The target was a putative secreted protein from Bilateria, possibly a single domain of it.

Target sequence: MLPVMYAICLDLRLLATRCEAGAPGPLLEKAAECLMGCFRVCAADNRSADKDTKRLGMLLLVNQLFKVYFRINKLHLCKPLIRAIESSSFRDHFPLAQQITYKYFSFIYKIIN

The site was mostly helical, with largely nonpolar side chains such as the target's Met5, Ile8, Leu12, Leu15 and Leu27, and charged ones including Asp11, Arg18, Lys30 and Lys54. The binder had 75 residues in three helices, the second supplying most of the interface.

Starting binder: SRKERRARRLIRKHIRKISRLAAGDPDDLEEAFIELLGLANFIMYLLSSDDDDDDVEEAFRASMAAGRREYRRYL

Co-folded model of the target and the binder:
């Protein structure tokens, strides 16, 4: 089910962005709320870090949330996401492409703040 | 499982509808977004639930209705 969740969450962000191409508005904020809901479901999996854990979905969702929060200028909401990833012992299990994207956004966040 | 197969069928059918809406009339983009909100609610239900006793079709309808309600609240 994680790949299906990825596709739905990506499309939510992309469609909200198309609808609000001129200026961010309520659809991008609603997309962020849904992405955060999915993140919380994945993060709540208390199983150990194995191949079937829903925690594998966390980093992709964090990267999507970065993109939304940067667009709607709510950067302060990135801090809890960074804290959640940095405190995780699961960090090396995420796909490399997701890790590179995360390092880009977290670096930019730290420079601005 | 039988629950997961039924759920995947419902999702696949609605992804096709969403793709048609998103590719067709530009005024349909908000309708496509509403449908995606409903699917996001449904996937969160599926990820949170391990119980195979539920009526998957009813859960799907409830998730879609919740997505429409959430959309209207923010307008």
């Amino acid at each position: 089910m994680l790949p299906v969740m990825y596709a739905i969450c990506l499309d939510l962000r992309l469609l909200a962005t198309r609808c609000e191409a001129g200026a961010p508005g309520p659809l991008l904020e609603k997309a962020a709320e849904c992405l955060m809901g999915c993140f919380r479901v994945c993060a709540a999996d208390n199983r150990s870090a194995d191949k079937d854990t829903k925690r594998l979905g966390m980093l992709l969702l964090v990267n999507q949330l970065f993109k939304v929060y940067f667009r709607i200028n709510k950067l302060h909401l990135c801090k809890p996401l960074i804290r959640a990833i940095e405190s995780s012992s699961f960090r090396d299990h995420f796909p490399l492409a997701q890790q590179i994207t995360y390092k880009y956004f977290s670096f930019i966040y730290k420079i601005i703040n | 499982s039988r629950k997961e197969r039924r759920a995947r069928r419902l999702i696949r059918k609605h992804i096709r509808k969403i793709s048609r809406l998103a590719a067709g009339d530009p005024d349909d983009l908000e309708e496509a977004f509403i449908e995606l909100l409903g699917l996001a609610n449904f996937i969160m239900y599926l990820l949170s639930s391990d119980d195979d006793d539920d009526d998957v079709e009813e859960a799907f309808r409830a998730s879609m209705a919740a997505g429409r309600r959430e959309y209207r609240r923010y307008l």

All structures and binding outcomes here were computed, and none was measured. Every swap was made in the binder, on the running best, which was initially the starting design.

Trial 1, isoleucine in place of Ala22: predicted binding held steady. In the first helix, Ala22 had made a backbone hydrogen bond to the target's Arg18. Isoleucine lost it and only grazed the target's Leu15 and Arg18, so the extra bulk found little to cover. The swap was not kept.

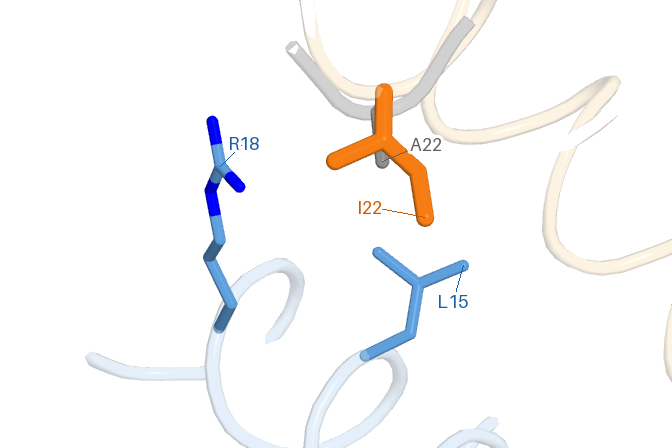
Isoleucine in place of Ala22 near the target's Leu15 and Arg18, with the old side chain gray, the new one orange and target residues blue. These views use one predicted model apiece and draw its polar contacts as dashes; only those that persist from model to model count as bonds in the text.

Trial 2 put serine in place of Leu36 and tyrosine in place of Ser48, and the binder was predicted to bind about as tightly as before. Midway along the second helix, Leu36 had touched the target's Ile8, Asp11, Leu12 and Leu15; serine reached only Leu12. Tyr48 rested on the target's Val41, while the binder's Ile11 and Ala32 gained nonpolar contacts. Gains and losses may have cancelled, and neither swap was kept.

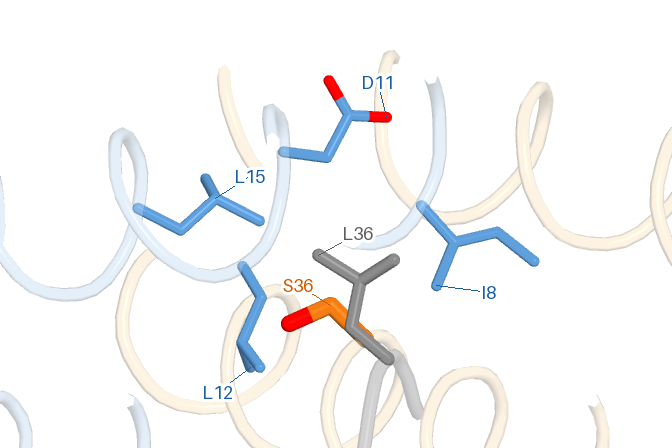
Serine in place of Leu36, with the target's Ile8, Asp11, Leu12 and Leu15.

For trial 3, with tyrosine in place of Arg8 and tryptophan in place of Leu36, computed affinity was lower than for the running best. Arg8 had lain against the target's Met1. The variant could not be placed reliably, leaving its contacts unknown. Tryptophan may have been too large for the space between the helices, but the swaps were not tested apart. Both were dropped.

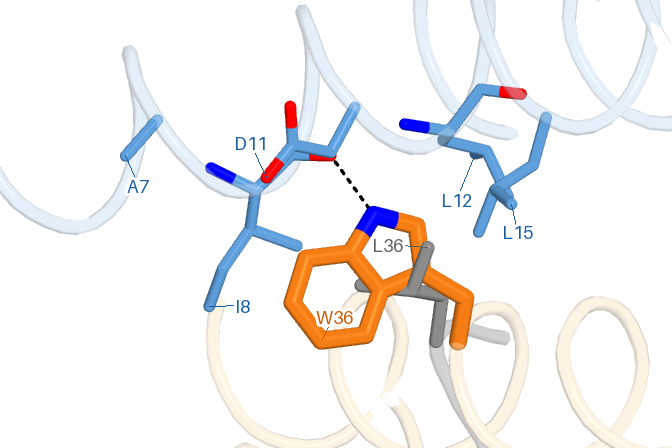
Tryptophan in place of Leu36, with the target's Ala7, Ile8, Asp11, Leu12 and Leu15.

Trial 4, aspartate in place of Ala22 and asparagine in place of Glu70: predicted binding stayed level. Asp22 found no lasting partner, despite a charge that might have suited the target's Arg18. In the third helix, Asn70 traded a salt bridge with the target's Lys30 for a backbone hydrogen bond to it. That bridge seemed dispensable here, and the running best stood.

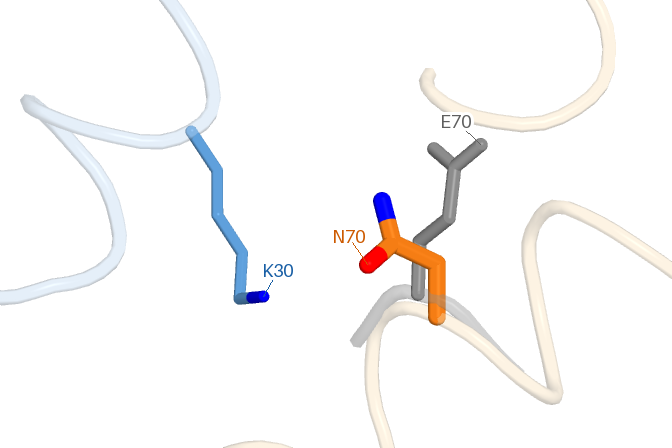
Asparagine in place of Glu70, with the target's Lys30.

With isoleucine in place of Phe33 in trial 5, the binder was expected to bind more loosely. The ring had nestled among the target's Leu12, Leu15, Ala16 and Leu27, and no dependable arrangement emerged without it. A smaller, branched side chain probably could not fill that hollow, although it was also hydrophobic. Phe33 stayed.

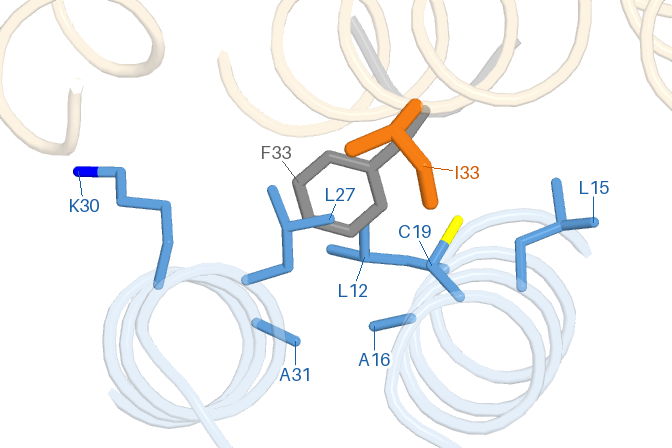
Isoleucine in place of Phe33, with target residues including Leu12, Leu15, Ala16 and Leu27.

The trial 6 variant had serine in place of Leu36 and glutamate in place of Met44, and its modelled affinity was far higher. Ser36 gave up leucine's broad contact but touched the target's Leu12 and hydrogen-bonded to its backbone. Glu44 kept methionine's contact with the target's Gly37 and lost Cys38. The binder's Ile11 and Ile43 gained the target's Ile8, and Ala32 gained its Leu15, perhaps because a small residue at 36 let the helices settle closer. Serine had brought neither this hydrogen bond nor a gain in trial 2, so the credit belonged to the pair. This became the running best.

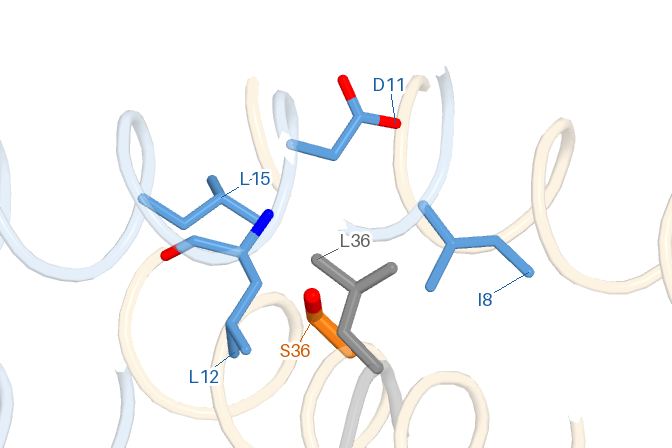
Serine in place of Leu36, with the target's Ile8, Asp11, Leu12 and Leu15.

Trial 7, tyrosine in place of Leu29 and phenylalanine in place of Tyr74: predicted binding deteriorated sharply. Near the start of the second helix, Tyr29 kept the target's Arg18 but lost Cys19. In the third helix, Phe74 stayed on the target's Pro26 and exchanged Lys30 for Leu27. The hydrogen bond from the binder's Ser36 also vanished, suggesting a disturbance beyond the swapped positions. Both swaps were discarded.

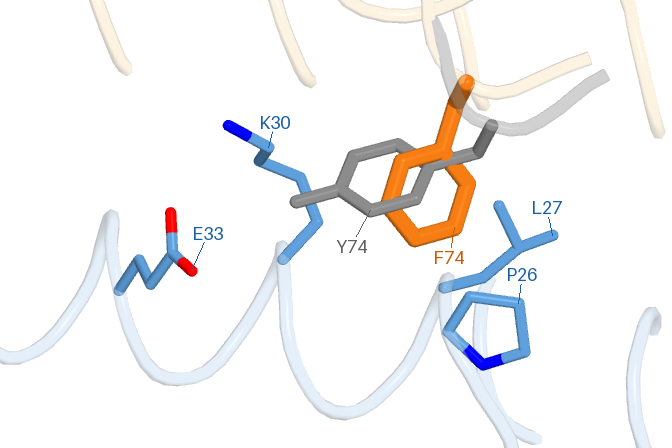
Phenylalanine in place of Tyr74, with the target's Pro26, Leu27, Lys30 and Glu33.

Given leucine in place of Arg8 in trial 8, the binder was predicted to bind much like the running best. Leucine kept the target's Met1 and added Val4. More nonpolar contact at this edge apparently counted for little, and Arg8 remained.

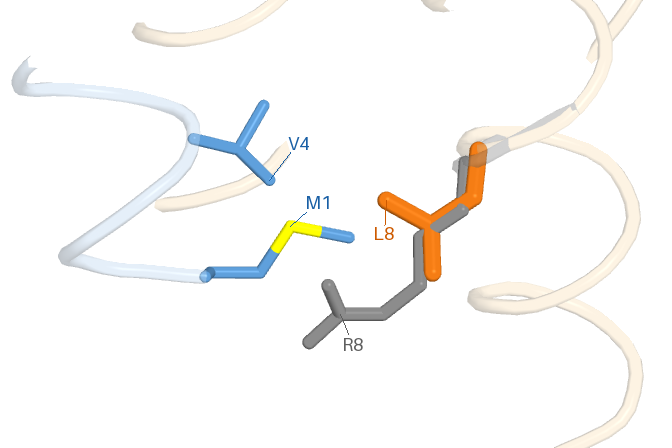
Leucine in place of Arg8, with the target's Met1 and Val4.

For trial 9, with leucine in place of Ser36 and leucine in place of Met64, computed affinity was lower. Position 64, in the third helix, stayed clear of the target. Leu36 touched the target's Asp11, Leu12 and Leu15, but the backbone hydrogen bond went, as did the contacts the binder's Ile11 and Ala32 had gained in trial 6. This fitted the idea that bulk at 36 held its neighbours away, though an indirect effect of Leu64 remained possible. Neither was kept.

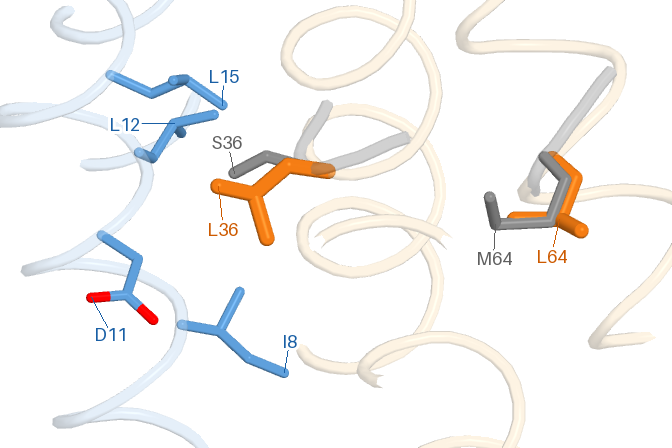
Leucine in place of Ser36 and of Met64, with the target's Ile8, Asp11, Leu12 and Leu15.

Trial 10, arginine in place of Ile15 and threonine in place of Ser49: predicted binding improved. Ile15, in the first helix, had no regular partner, whereas the long, positive arginine formed a salt bridge with the target's Asp11. Loop position 49 made no lasting contact with either side chain. The bridge was the likelier cause, though it was not isolated, and both swaps were carried forward.

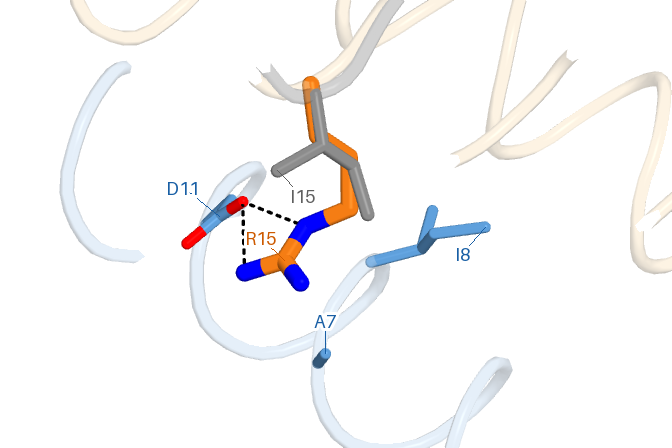
Arginine in place of Ile15, with the target's Ala7, Ile8 and Asp11.

With leucine in place of Ile43 and glutamine in place of Leu46, the trial 11 binder was expected to bind more loosely. Late in the second helix, Leu43 kept the target's Met5 and Ile8 and added Cys38, while Gln46 lost a faint touch on its Met1. Other nonpolar contacts appeared, but the binder's Ser36 lost its hydrogen bond, which may have outweighed them. The running best was unchanged.

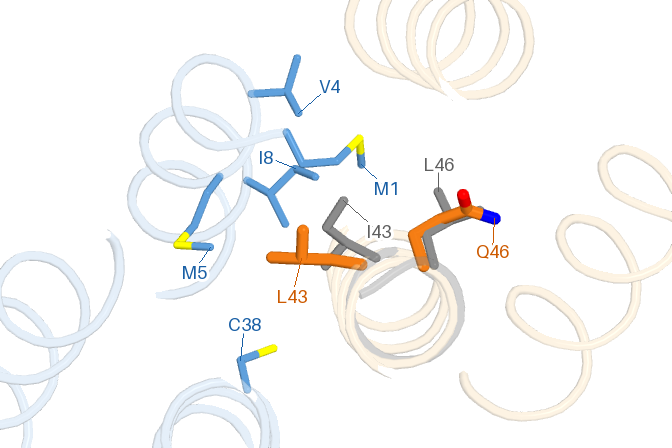
Leucine in place of Ile43 and glutamine in place of Leu46, with the target's Met1, Val4, Met5, Ile8 and Cys38.

The trial 12 variant carried tryptophan in place of Leu37 and valine in place of Leu47, and its modelled affinity was lower. Trp37 kept the target's Lys30 but left Leu12 for Cys34. Val47 retained the target's Met5 and a backbone hydrogen bond to its Lys54, and added Val41. The hydrogen bond from the binder's Ser36 disappeared again, so the large ring next door may have upset the fit around the target's Leu12. Both swaps were dropped.

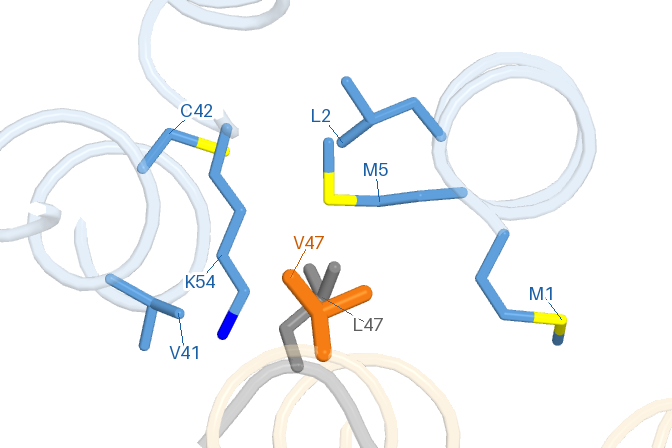
Valine in place of Leu47, with target residues including Met5, Val41 and Lys54.

Trial 13, methionine in place of Leu39: predicted binding held steady. Both side chains lay against the target's Ile8, which seemed to accept either nonpolar shape. Leu39 stayed.

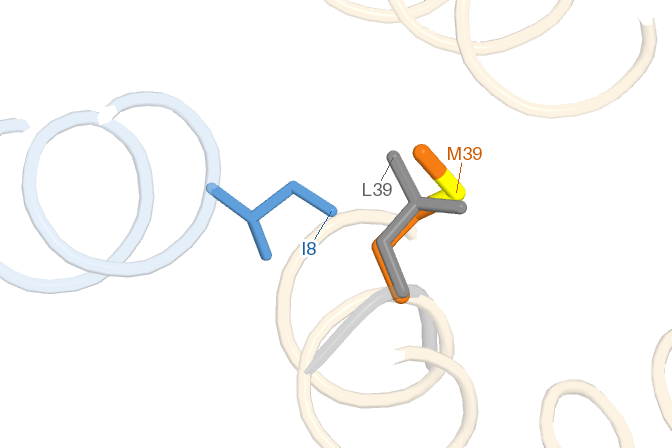
Methionine in place of Leu39, with the target's Ile8.

With aspartate in place of Glu4 in trial 14, the binder was predicted to bind about as well as the running best. Near the binder's N terminus, the shorter acid kept both the charge and the contact with the target's Met1. It was not adopted.

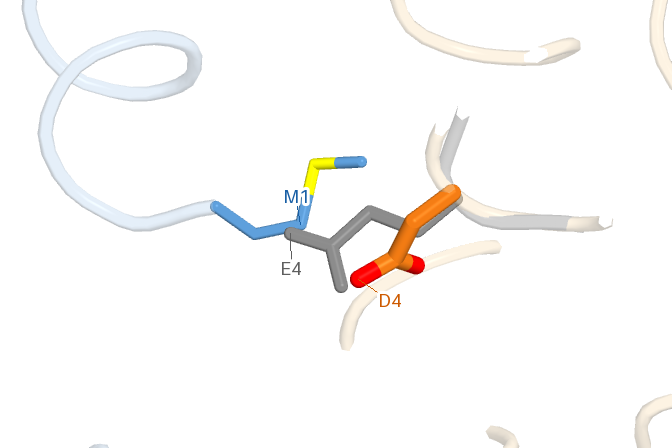
Aspartate in place of Glu4, with the target's Met1.

For trial 15, with tyrosine in place of Asn41, computed affinity was higher. From the second helix, asparagine had only brushed the target's Cys34, whereas tyrosine lay firmly against it. The broad ring probably covered nonpolar surface that the small amide had left open. This lone swap earned the credit and joined the running best.

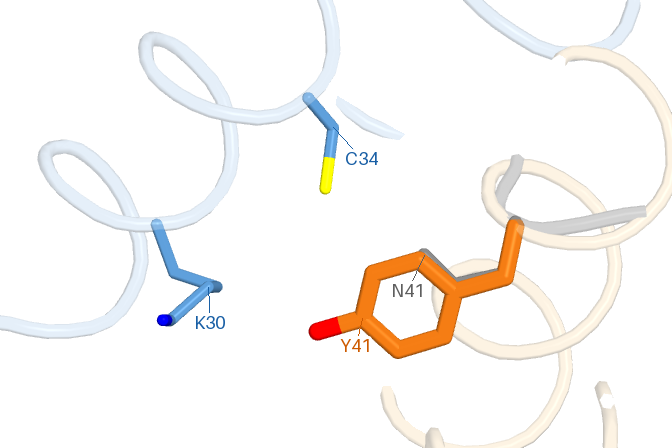
Tyrosine in place of Asn41, with the target's Lys30 and Cys34.

Trial 16, aspartate in place of Glu30 and isoleucine in place of Ala32: predicted binding deteriorated. Asp30 lost a slight contact with the target's Cys19, and Ile32 met the same target residue as alanine, Leu15. Farther off, the binder's Asp50 lost a salt bridge with the target's Lys54. Crowding at 32 might have shifted the helix, but the contacts did not settle the cause. Neither swap was kept.

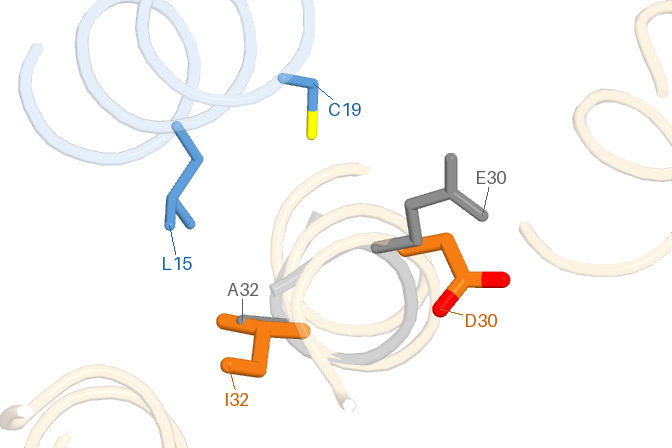
Isoleucine in place of Ala32 and aspartate in place of Glu30, with the target's Leu15 and Cys19.

With valine in place of Ile11 and glutamine in place of Leu47, the trial 17 binder was expected to bind much as before. Val11 still reached the target's Val4 and Ile8. Gln47 lost the target's Met5 but kept the backbone hydrogen bond to Lys54, and the binder's Arg8, Ile43 and Ser48 picked up contacts that may have compensated. The running best stood.

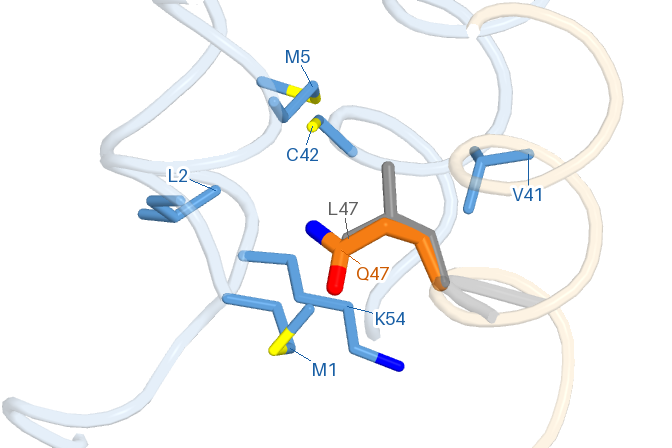
Glutamine in place of Leu47, with target residues including Met5, Val41 and Lys54.

For trial 18, with lysine in place of Tyr41 and alanine in place of Ser48, modelled affinity was lower. Ala48 sat more snugly on the target's Val41, but Lys41 scarcely reached its Cys34. The binder's Arg73 also came near the target's Lys30, bringing like charges together. Losing the ring was a plausible cause, in line with trial 15, and both swaps were discarded.

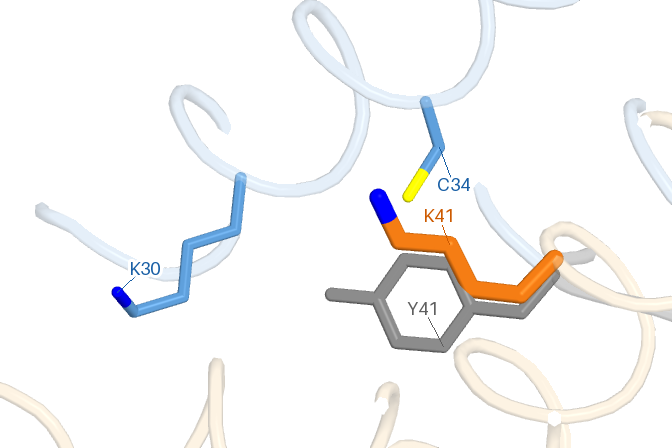
Lysine in place of Tyr41, with the target's Lys30 and Cys34.

Trial 19, aspartate in place of Leu37: predicted binding deteriorated. Aspartate formed a salt bridge with the target's Lys30 but lost Leu12, while the binder's Glu70 and Asp50 lost their bridges to the target's Lys30 and Lys54. The new bridge seemingly just displaced an old one, at the cost of nonpolar contact. Like trial 12, this pointed to a need to cover the target's Leu12, and Leu37 stayed.

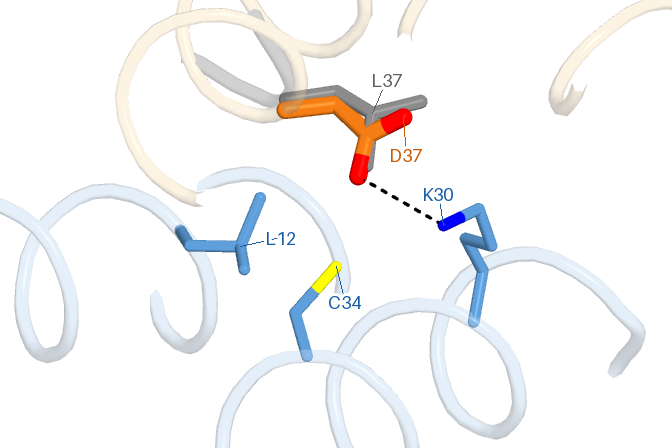
Aspartate in place of Leu37, with the target's Leu12, Lys30 and Cys34.

The overall best was the trial 15 design, carrying Arg15, Ser36, Tyr41, Glu44 and Thr49. It was predicted to bind far better than the start, with a confidently modelled interface.

Final binder: SRKERRARRLIRKHRRKISRLAAGDPDDLEEAFIESLGLAYFIEYLLSTDDDDDDVEEAFRASMAAGRREYRRYL

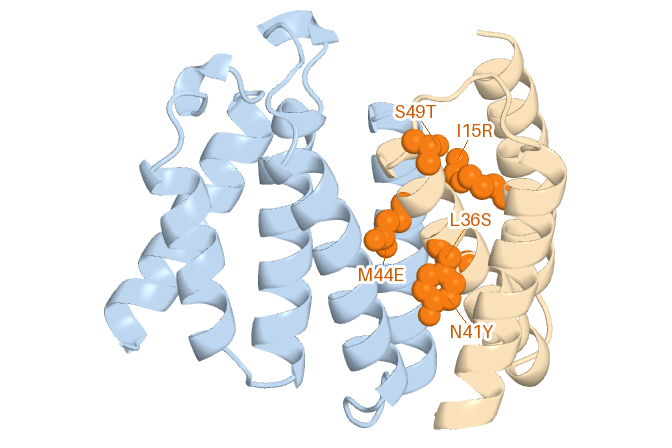
The final complex, with the target pale blue, the binder pale orange and side chains that differ from the start as orange spheres.

The predictions favored a binder whose second helix carried the interface: an aromatic ring at 33 among the target's Leu12, Leu15, Ala16 and Leu27, leucine at 37 against its Leu12, and tyrosine at 41 over its Cys34. They favored a small hydrogen-bonding serine at 36, together with glutamate at 44, and a positive side chain at 15 facing the target's Asp11, though these gains came from paired swaps. Nonpolar residues at binder positions 11, 39 and 43 covered the target's Ile8, while 4, 8 and 22 tolerated the changes tried.

The predictions argued against isoleucine at 33 and an acid at 37. Less certainly, since they came in pairs, they disfavored added bulk at 29, 32, 36 or 37, lysine at 41 and removal of the hydroxyl at 74. Extra contacts did not reliably improve predicted binding, and every variant that lost the hydrogen bond from Ser36 to the target's Leu12 backbone fared worse.